Interviewer: Which surface of the target does the binder cover?

Designer: Mainly a stretch of beta sheet, including the edge of one strand, on a DUF4388 domain-containing protein from unclassified Nitrospirota. Every structure and binding outcome here is a prediction from computer models, not a measurement.

Interviewer: The binder is a nanobody, and residues are numbered sequentially along each chain.

The target sequence is MARIRSFADVLRELHEAKKSGQLFVLVLESSEDLIRIYLKNGEIYYVSYGSATGQDALDIVEYYTFDNATFVEGSTPPAGVVASNFQTEKFISLMAKADKKVRVP

The starting binder is DVQLVESGGGLVNPGGSLRLSCAASGRSISTHVMGWFRQAPGKEREFVVAIVFGVPFNDAVSLEGRFTISRDNAKNTVYLQINSLRPEDTAVYYCASSGPSPTVKVGDPSSYDYWGQGTLVTVSS

In silico complex, binder last:
Amino acid sequence: MARIRSFADVLRELHEAKKSGQLFVLVLESSEDLIRIYLKNGEIYYVSYGSATGQDALDIVEYYTFDNATFVEGSTPPAGVVASNFQTEKFISLMAKADKKVRVP
Amino acid sequence: DVQLVESGGGLVNPGGSLRLSCAASGRSISTHVMGWFRQAPGKEREFVVAIVFGVPFNDAVSLEGRFTISRDNAKNTVYLQINSLRPEDTAVYYCASSGPSPTVKVGDPSSYDYWGQGTLVTVSS
């Protein structure tokens, strides 16, 4: 049974647990594109949505309706991905203020 | 009420190809992690490949790129294409679906809460 959770809470748990891997998030506005958030030791270092990457992707996804999400532990990005200067706590706060929700398994 | 039914196994010659199917019911493959595992006689169950929201994950070192996962969301079916078959690929192949945890280790069988009964692939020697 899918559970509805605050996206900020999901991110905070991954952050505080210092998890490394990829958080995948489906959005209702697209059947083809998904949000990919990469974490290393709990810190967000890369985000994509379709062709948008980095901070541009983060700015865009604020306006989308999140759906199913899952975190794949231990996965790494494709070769050549360049880490961005993300403020993990700032993004978590933004998602909390926007009241983003996700469905988790 | 989640059911995963594998099909497409059989006896094949070395160097041949085979496509396995995993038809799912009671759970959407588009919103869950789907994985393929295999178990040869006398060996532990081994991870082959997984697909997460359309993104494949595999163990490229052990499988040399001969195994490709795909899906058809409209049919709620996941596929495993096996190319350049070798006698050591002889095994029962299992389809699996992600468990209740929001976190998945794709190669860890404990991340999956539903399993099919398997389909036997035999590669003649």

How do they meet?

Designer: The binder's CDR2 lays V52, F53, V55 and F57 across the sheet around target F24. CDR3 forms backbone hydrogen bonds with target T70, F71 and E73, and T31 in CDR1 touches target N68.

Interviewer: What does V104W+K105W do in CDR3?

Designer: It is expected to hurt badly. In the parent, binder V104 pairs its backbone with target F71 and E73, while K105 rests against E73. The mutant has no reliable modeled pose. Two bulky rings may disrupt the pairing, but neither can be blamed individually.

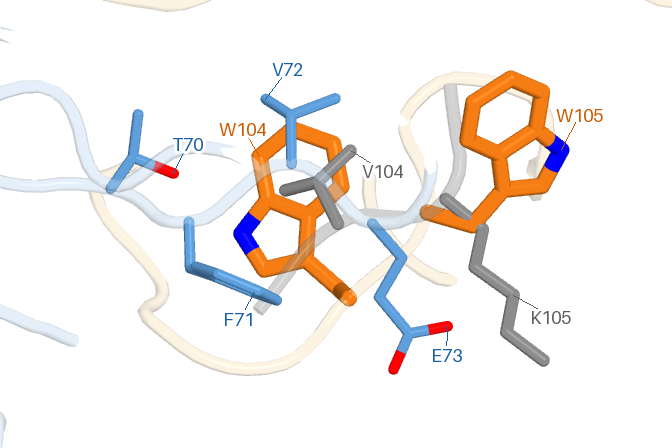
V104W+K105W near target T70, F71, V72 and E73, with old side chains gray, new ones orange and target residues blue. Dashes in these pictures mark polar contacts in a single prediction; some don't hold up in repeat predictions, and the text doesn't count them.

Interviewer: And T103N, in the same loop?

Designer: No real change is expected. Asparagine lies against target F71 and E73 just as threonine does, so exchanging these small polar side chains seems to offer nothing. The starting design remains the parent.

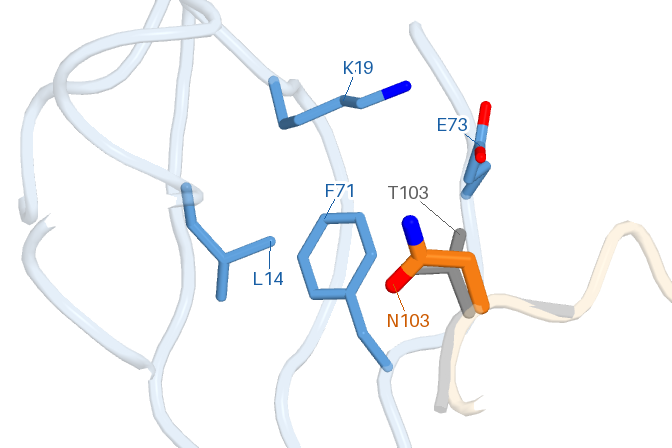
T103N beside target L14, K19, F71 and E73.

Interviewer: How about V55I+P102F, in CDR2 and CDR3?

Designer: This pair is expected to help, and the mutant becomes the parent. I55 keeps valine's contacts with target F24 and R36 and adds L34. F102 preserves proline's backbone bonds to target T70 and F71 and its contact with target V104, while reaching V10, L14, L23, A69 and P105. The ring plausibly fills a hydrophobic pocket between helix and sheet, though the two replacements share the credit.

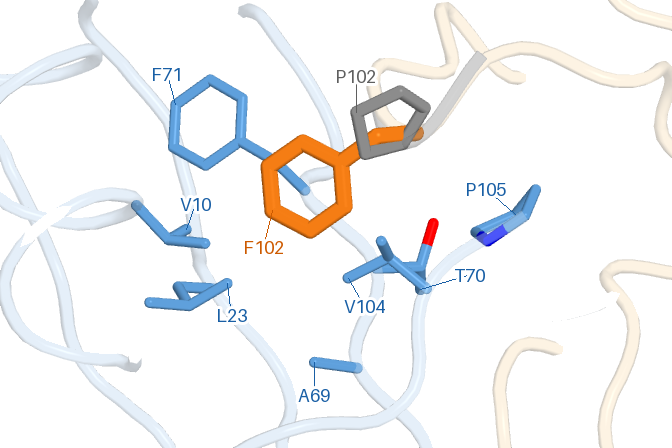
P102F among target V10, L23, A69, T70, F71, V104 and P105.

Interviewer: What follows from V52I+F102R?

Designer: Binding is expected to suffer severely. The parent's V52 sits on target F24 and V72, and F102 occupies the pocket, but the mutant cannot be placed with confidence. Burying arginine's charge among hydrophobic residues is a likely cost, although isoleucine may contribute.

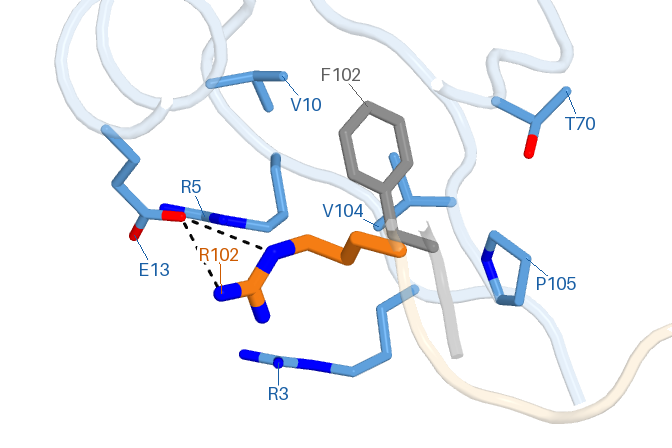
F102R near target R3, R5, V10, E13, T70, V104 and P105.

Interviewer: What about V104Y alone?

Designer: It is expected to hurt a great deal. Tyrosine retains the backbone bonds to target F71 and E73 and adds contact with T70, while binder V106 reaches target V72. However, binder F53 loses target L34, N68 and A69. The ring may shift CDR2 out of its seat, a cost the new contacts apparently cannot repay.

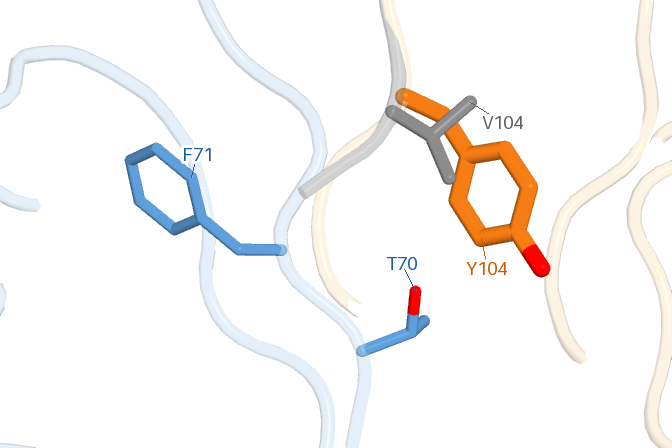
V104Y beside target T70 and F71.

Interviewer: How does V52F fare in CDR2?

Designer: It is expected to make little difference. Phenylalanine adds target T70 to valine's F24 and V72, and binder V106 gains a backbone bond to target E73. Meanwhile, binder T31 and F53 leave target N68, and F53 also leaves A69. The gains and losses may cancel, and V52 stays.

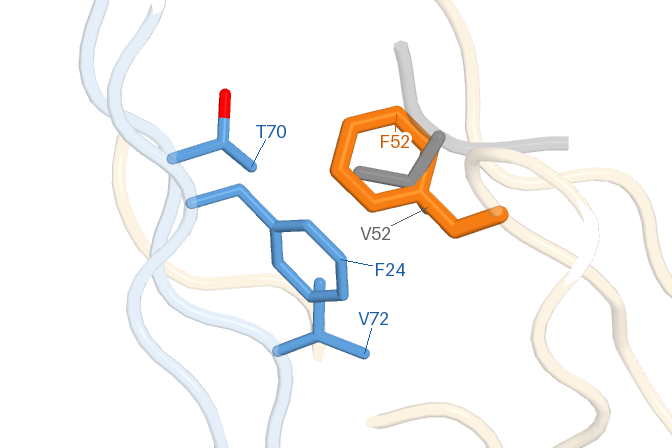
V52F against target F24, T70 and V72.

Interviewer: And its neighbor, with F53W?

Designer: That replacement is expected to hurt. Phenylalanine spans target F24, L26, L34, N68, A69 and T70. Tryptophan keeps all but L34, and binder T31 slips off target N68. The larger ring seems a poorer fit for this patch.

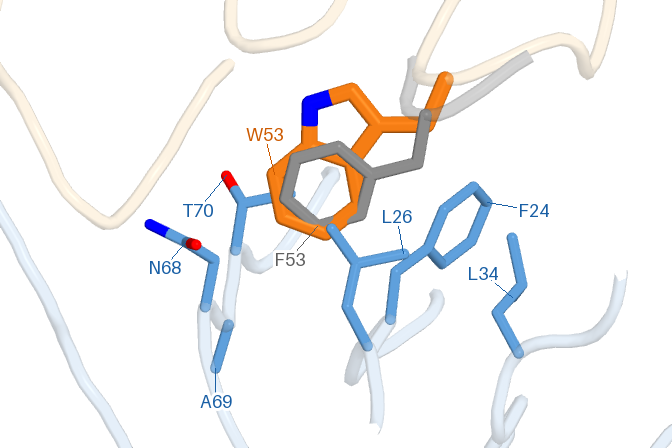
F53W among target F24, L26, L34, N68, A69 and T70.

Interviewer: What is the prediction for I55L+V104H?

Designer: The expected effect is roughly neutral, so the parent is unchanged. L55 keeps target L34 but gives up F24 and R36. H104 maintains the backbone pairing and adds a hydrogen bond to target T70, while binder V106 touches target V72. One replacement may offset the other. Unlike tyrosine, the smaller histidine leaves F53's contacts intact.

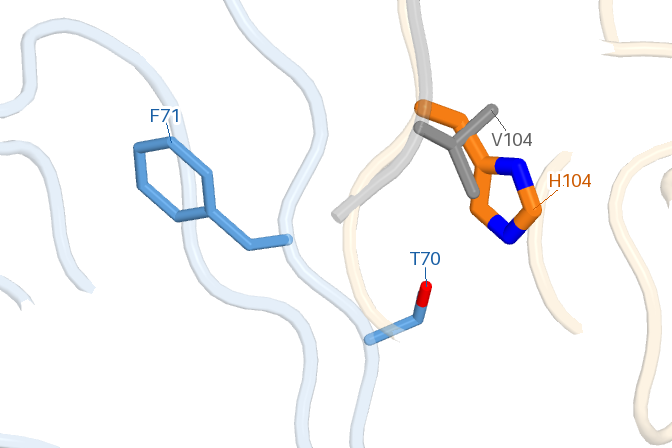
V104H beside target T70 and F71.

Interviewer: What happens with F53R+F102L?

Designer: Together they are expected to hurt considerably. R53 keeps target F24, L26 and L34 and hydrogen bonds to T70, but loses N68 and A69. L102 no longer reaches target L14, L23, V104 or P105, and its backbone bond to T70 disappears. Both sites lose aromatic packing, which may explain the result, though their shares are unknown.

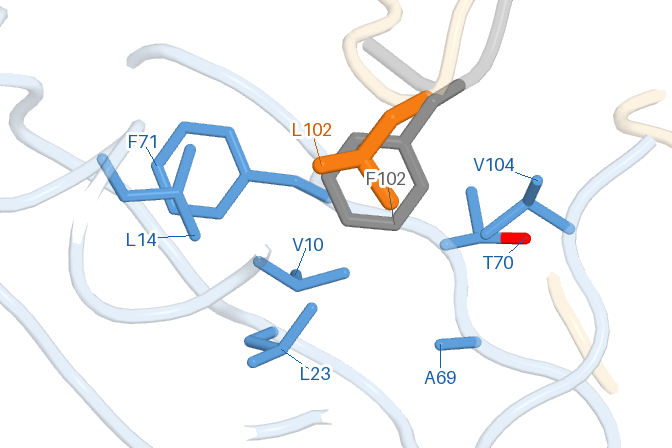
F102L among target V10, L14, L23, A69, T70, F71 and V104.

Interviewer: Over in CDR1, what does T31Y do?

Designer: Tyrosine is expected to help, and it is carried forward. Threonine touches only target N68, whereas the longer ring also reaches L26, probably covering more hydrophobic surface. Other contacts shift too. Binder V52 trades target F24 for T70, V106 meets target V72, and F102 gains target E13 while leaving L23 and A69.

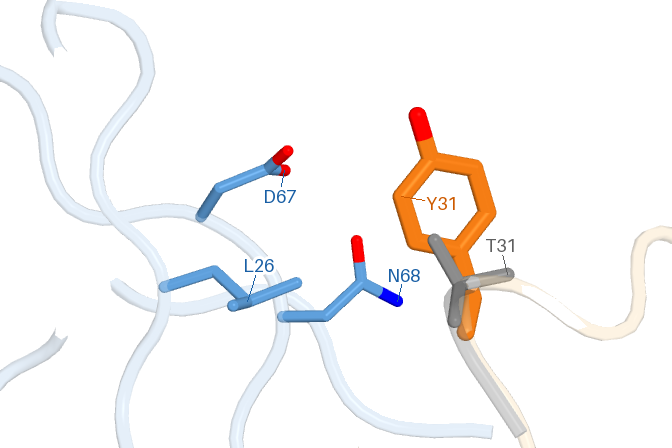
T31Y near target L26, D67 and N68.

Interviewer: And V52D on that parent?

Designer: Aspartate is expected to hurt. It hydrogen bonds to target T70 but loses valine's contact with V72. Although binder S30 gains a backbone bond to target N68, Y31 leaves target L26 and F53 leaves A69 and T70. A charge here seems to cost more in packing than the new bonds return.

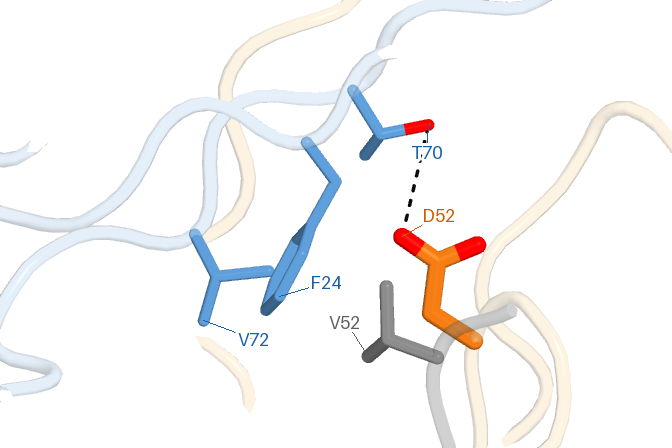
V52D near target F24, T70 and V72.

Interviewer: Back in CDR3, how does G99V turn out?

Designer: It is expected to hurt binding. Glycine only grazes target P105, and valine makes no lasting contact. Binder F102 gains target L23, A69 and T70 but loses E13, and T103 leaves target F71. These shifts give no clear explanation, though the loop may need glycine's flexibility.

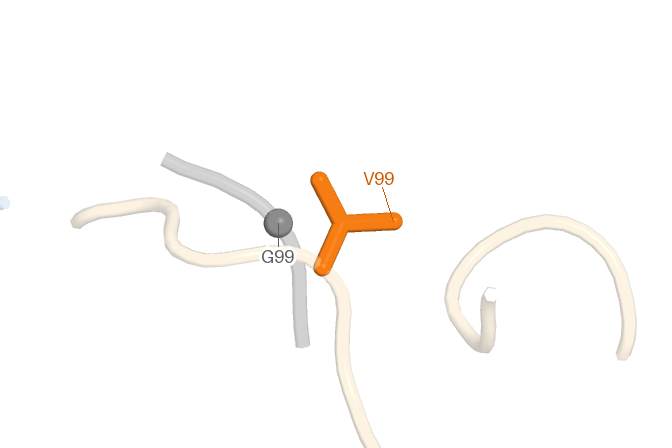
G99V, with no target residue close enough to be drawn.

Interviewer: What about V52F+K105Y?

Designer: This combination is expected to hurt greatly. F52 keeps target T70 and exchanges V72 for F24, while Y105 lies against target E73 as lysine does. Binder F102 gains target L23, A69 and T70, but Y31 loses target N68 and F53 loses both F24 and N68. V52F is neutral on an earlier parent, so the cause could be K105Y, the pairing or crowding now that Y31 is present.

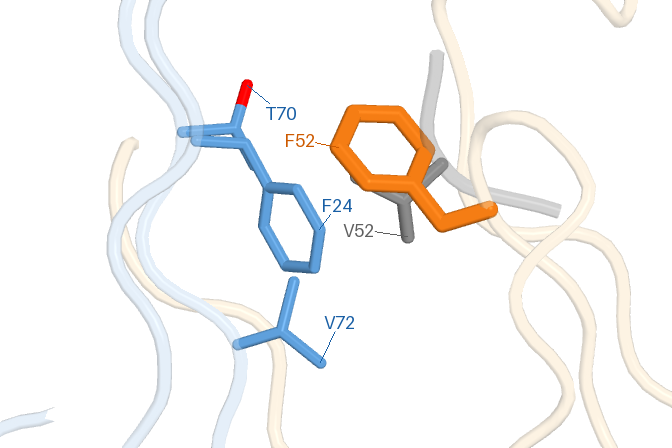
V52F beside target F24, T70 and V72.

Interviewer: And P100F+F102V, both in CDR3?

Designer: The pair is expected to hurt. Proline only brushes target R3 and P105, whereas F100 forms a backbone bond to R3 and rests on P105. V102 keeps its backbone bond to target F71 and touches target T70 and V104, but loses side-chain contact with V10, E13, L14 and F71. Probably the added ring cannot make up for the emptier pocket, though neither replacement appears alone.

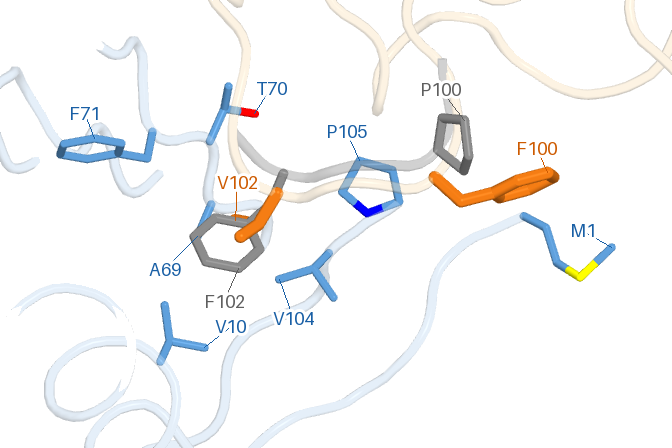
P100F+F102V near target M1, V10, A69, T70, F71, V104 and P105.

Interviewer: What does T103V do?

Designer: Valine is expected to help, making this mutant the parent. It touches target F71 and E73 just as threonine does, so the contacts alone do not explain the gain. Swapping a hydroxyl for a methyl may suit the F71 ring better, which is consistent with polar asparagine bringing no benefit.

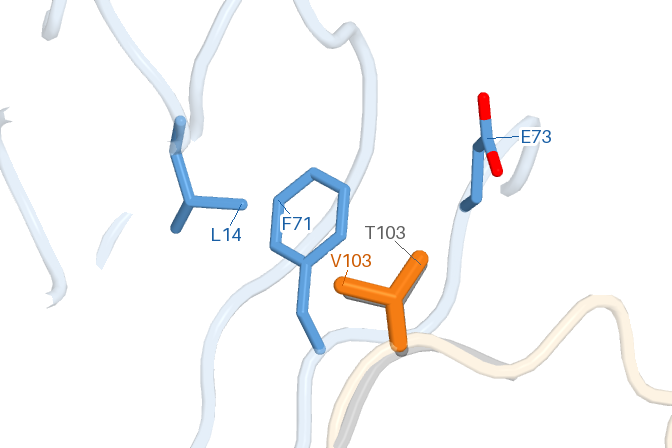
T103V beside target L14, F71 and E73.

Interviewer: And K105Y by itself?

Designer: On its own it is expected to hurt. Either side chain touches target E73, and binder I55 gains target R36, so no lost contact accounts for it. Lysine's positive charge may complement the glutamate in a way tyrosine cannot. K105 stays.

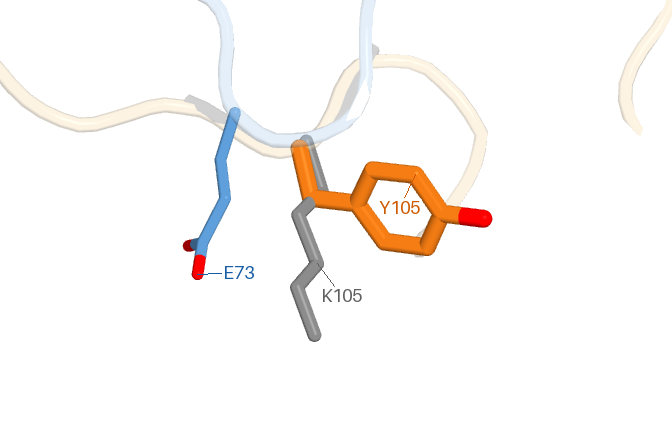
K105Y beside target E73.

Interviewer: Which design comes out best overall?

Designer: The one carrying T31Y+V55I+P102F+T103V. It is predicted to bind far better than the starting design, with a confidently modeled interface.

Its sequence is DVQLVESGGGLVNPGGSLRLSCAASGRSISYHVMGWFRQAPGKEREFVVAIVFGIPFNDAVSLEGRFTISRDNAKNTVYLQINSLRPEDTAVYYCASSGPSFVVKVGDPSSYDYWGQGTLVTVSS

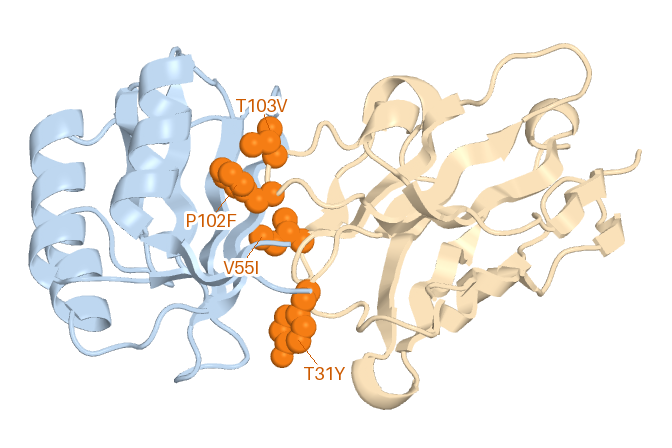
The whole final complex, with the target pale blue, the binder pale orange and side chains that differ from the start as orange spheres.

Interviewer: So what does this target want from a binder?

Designer: The predictions favor a CDR3 that pairs its backbone with target F71 and E73, with hydrophobic side chains around that pairing. In the binder, that means phenylalanine at 102 for the pocket by target V10 and L14, valine at 103 against target F71, a compact residue at 104 and lysine at 105 beside target E73. On the sheet, they favor V52, F53 and I55, with Y31 reaching target L26. F57 also covers target F24 and V72, but is never varied.

They disfavor aspartate at binder position 52, tryptophan at 53, valine at 99 and tyrosine at 104 or 105. Mutants with a smaller or charged residue at 102 also fare worse, though each carries another replacement. Across these models, an extra contact or hydrogen bond tends not to pay when it pulls the binder's existing aromatic rings off the target.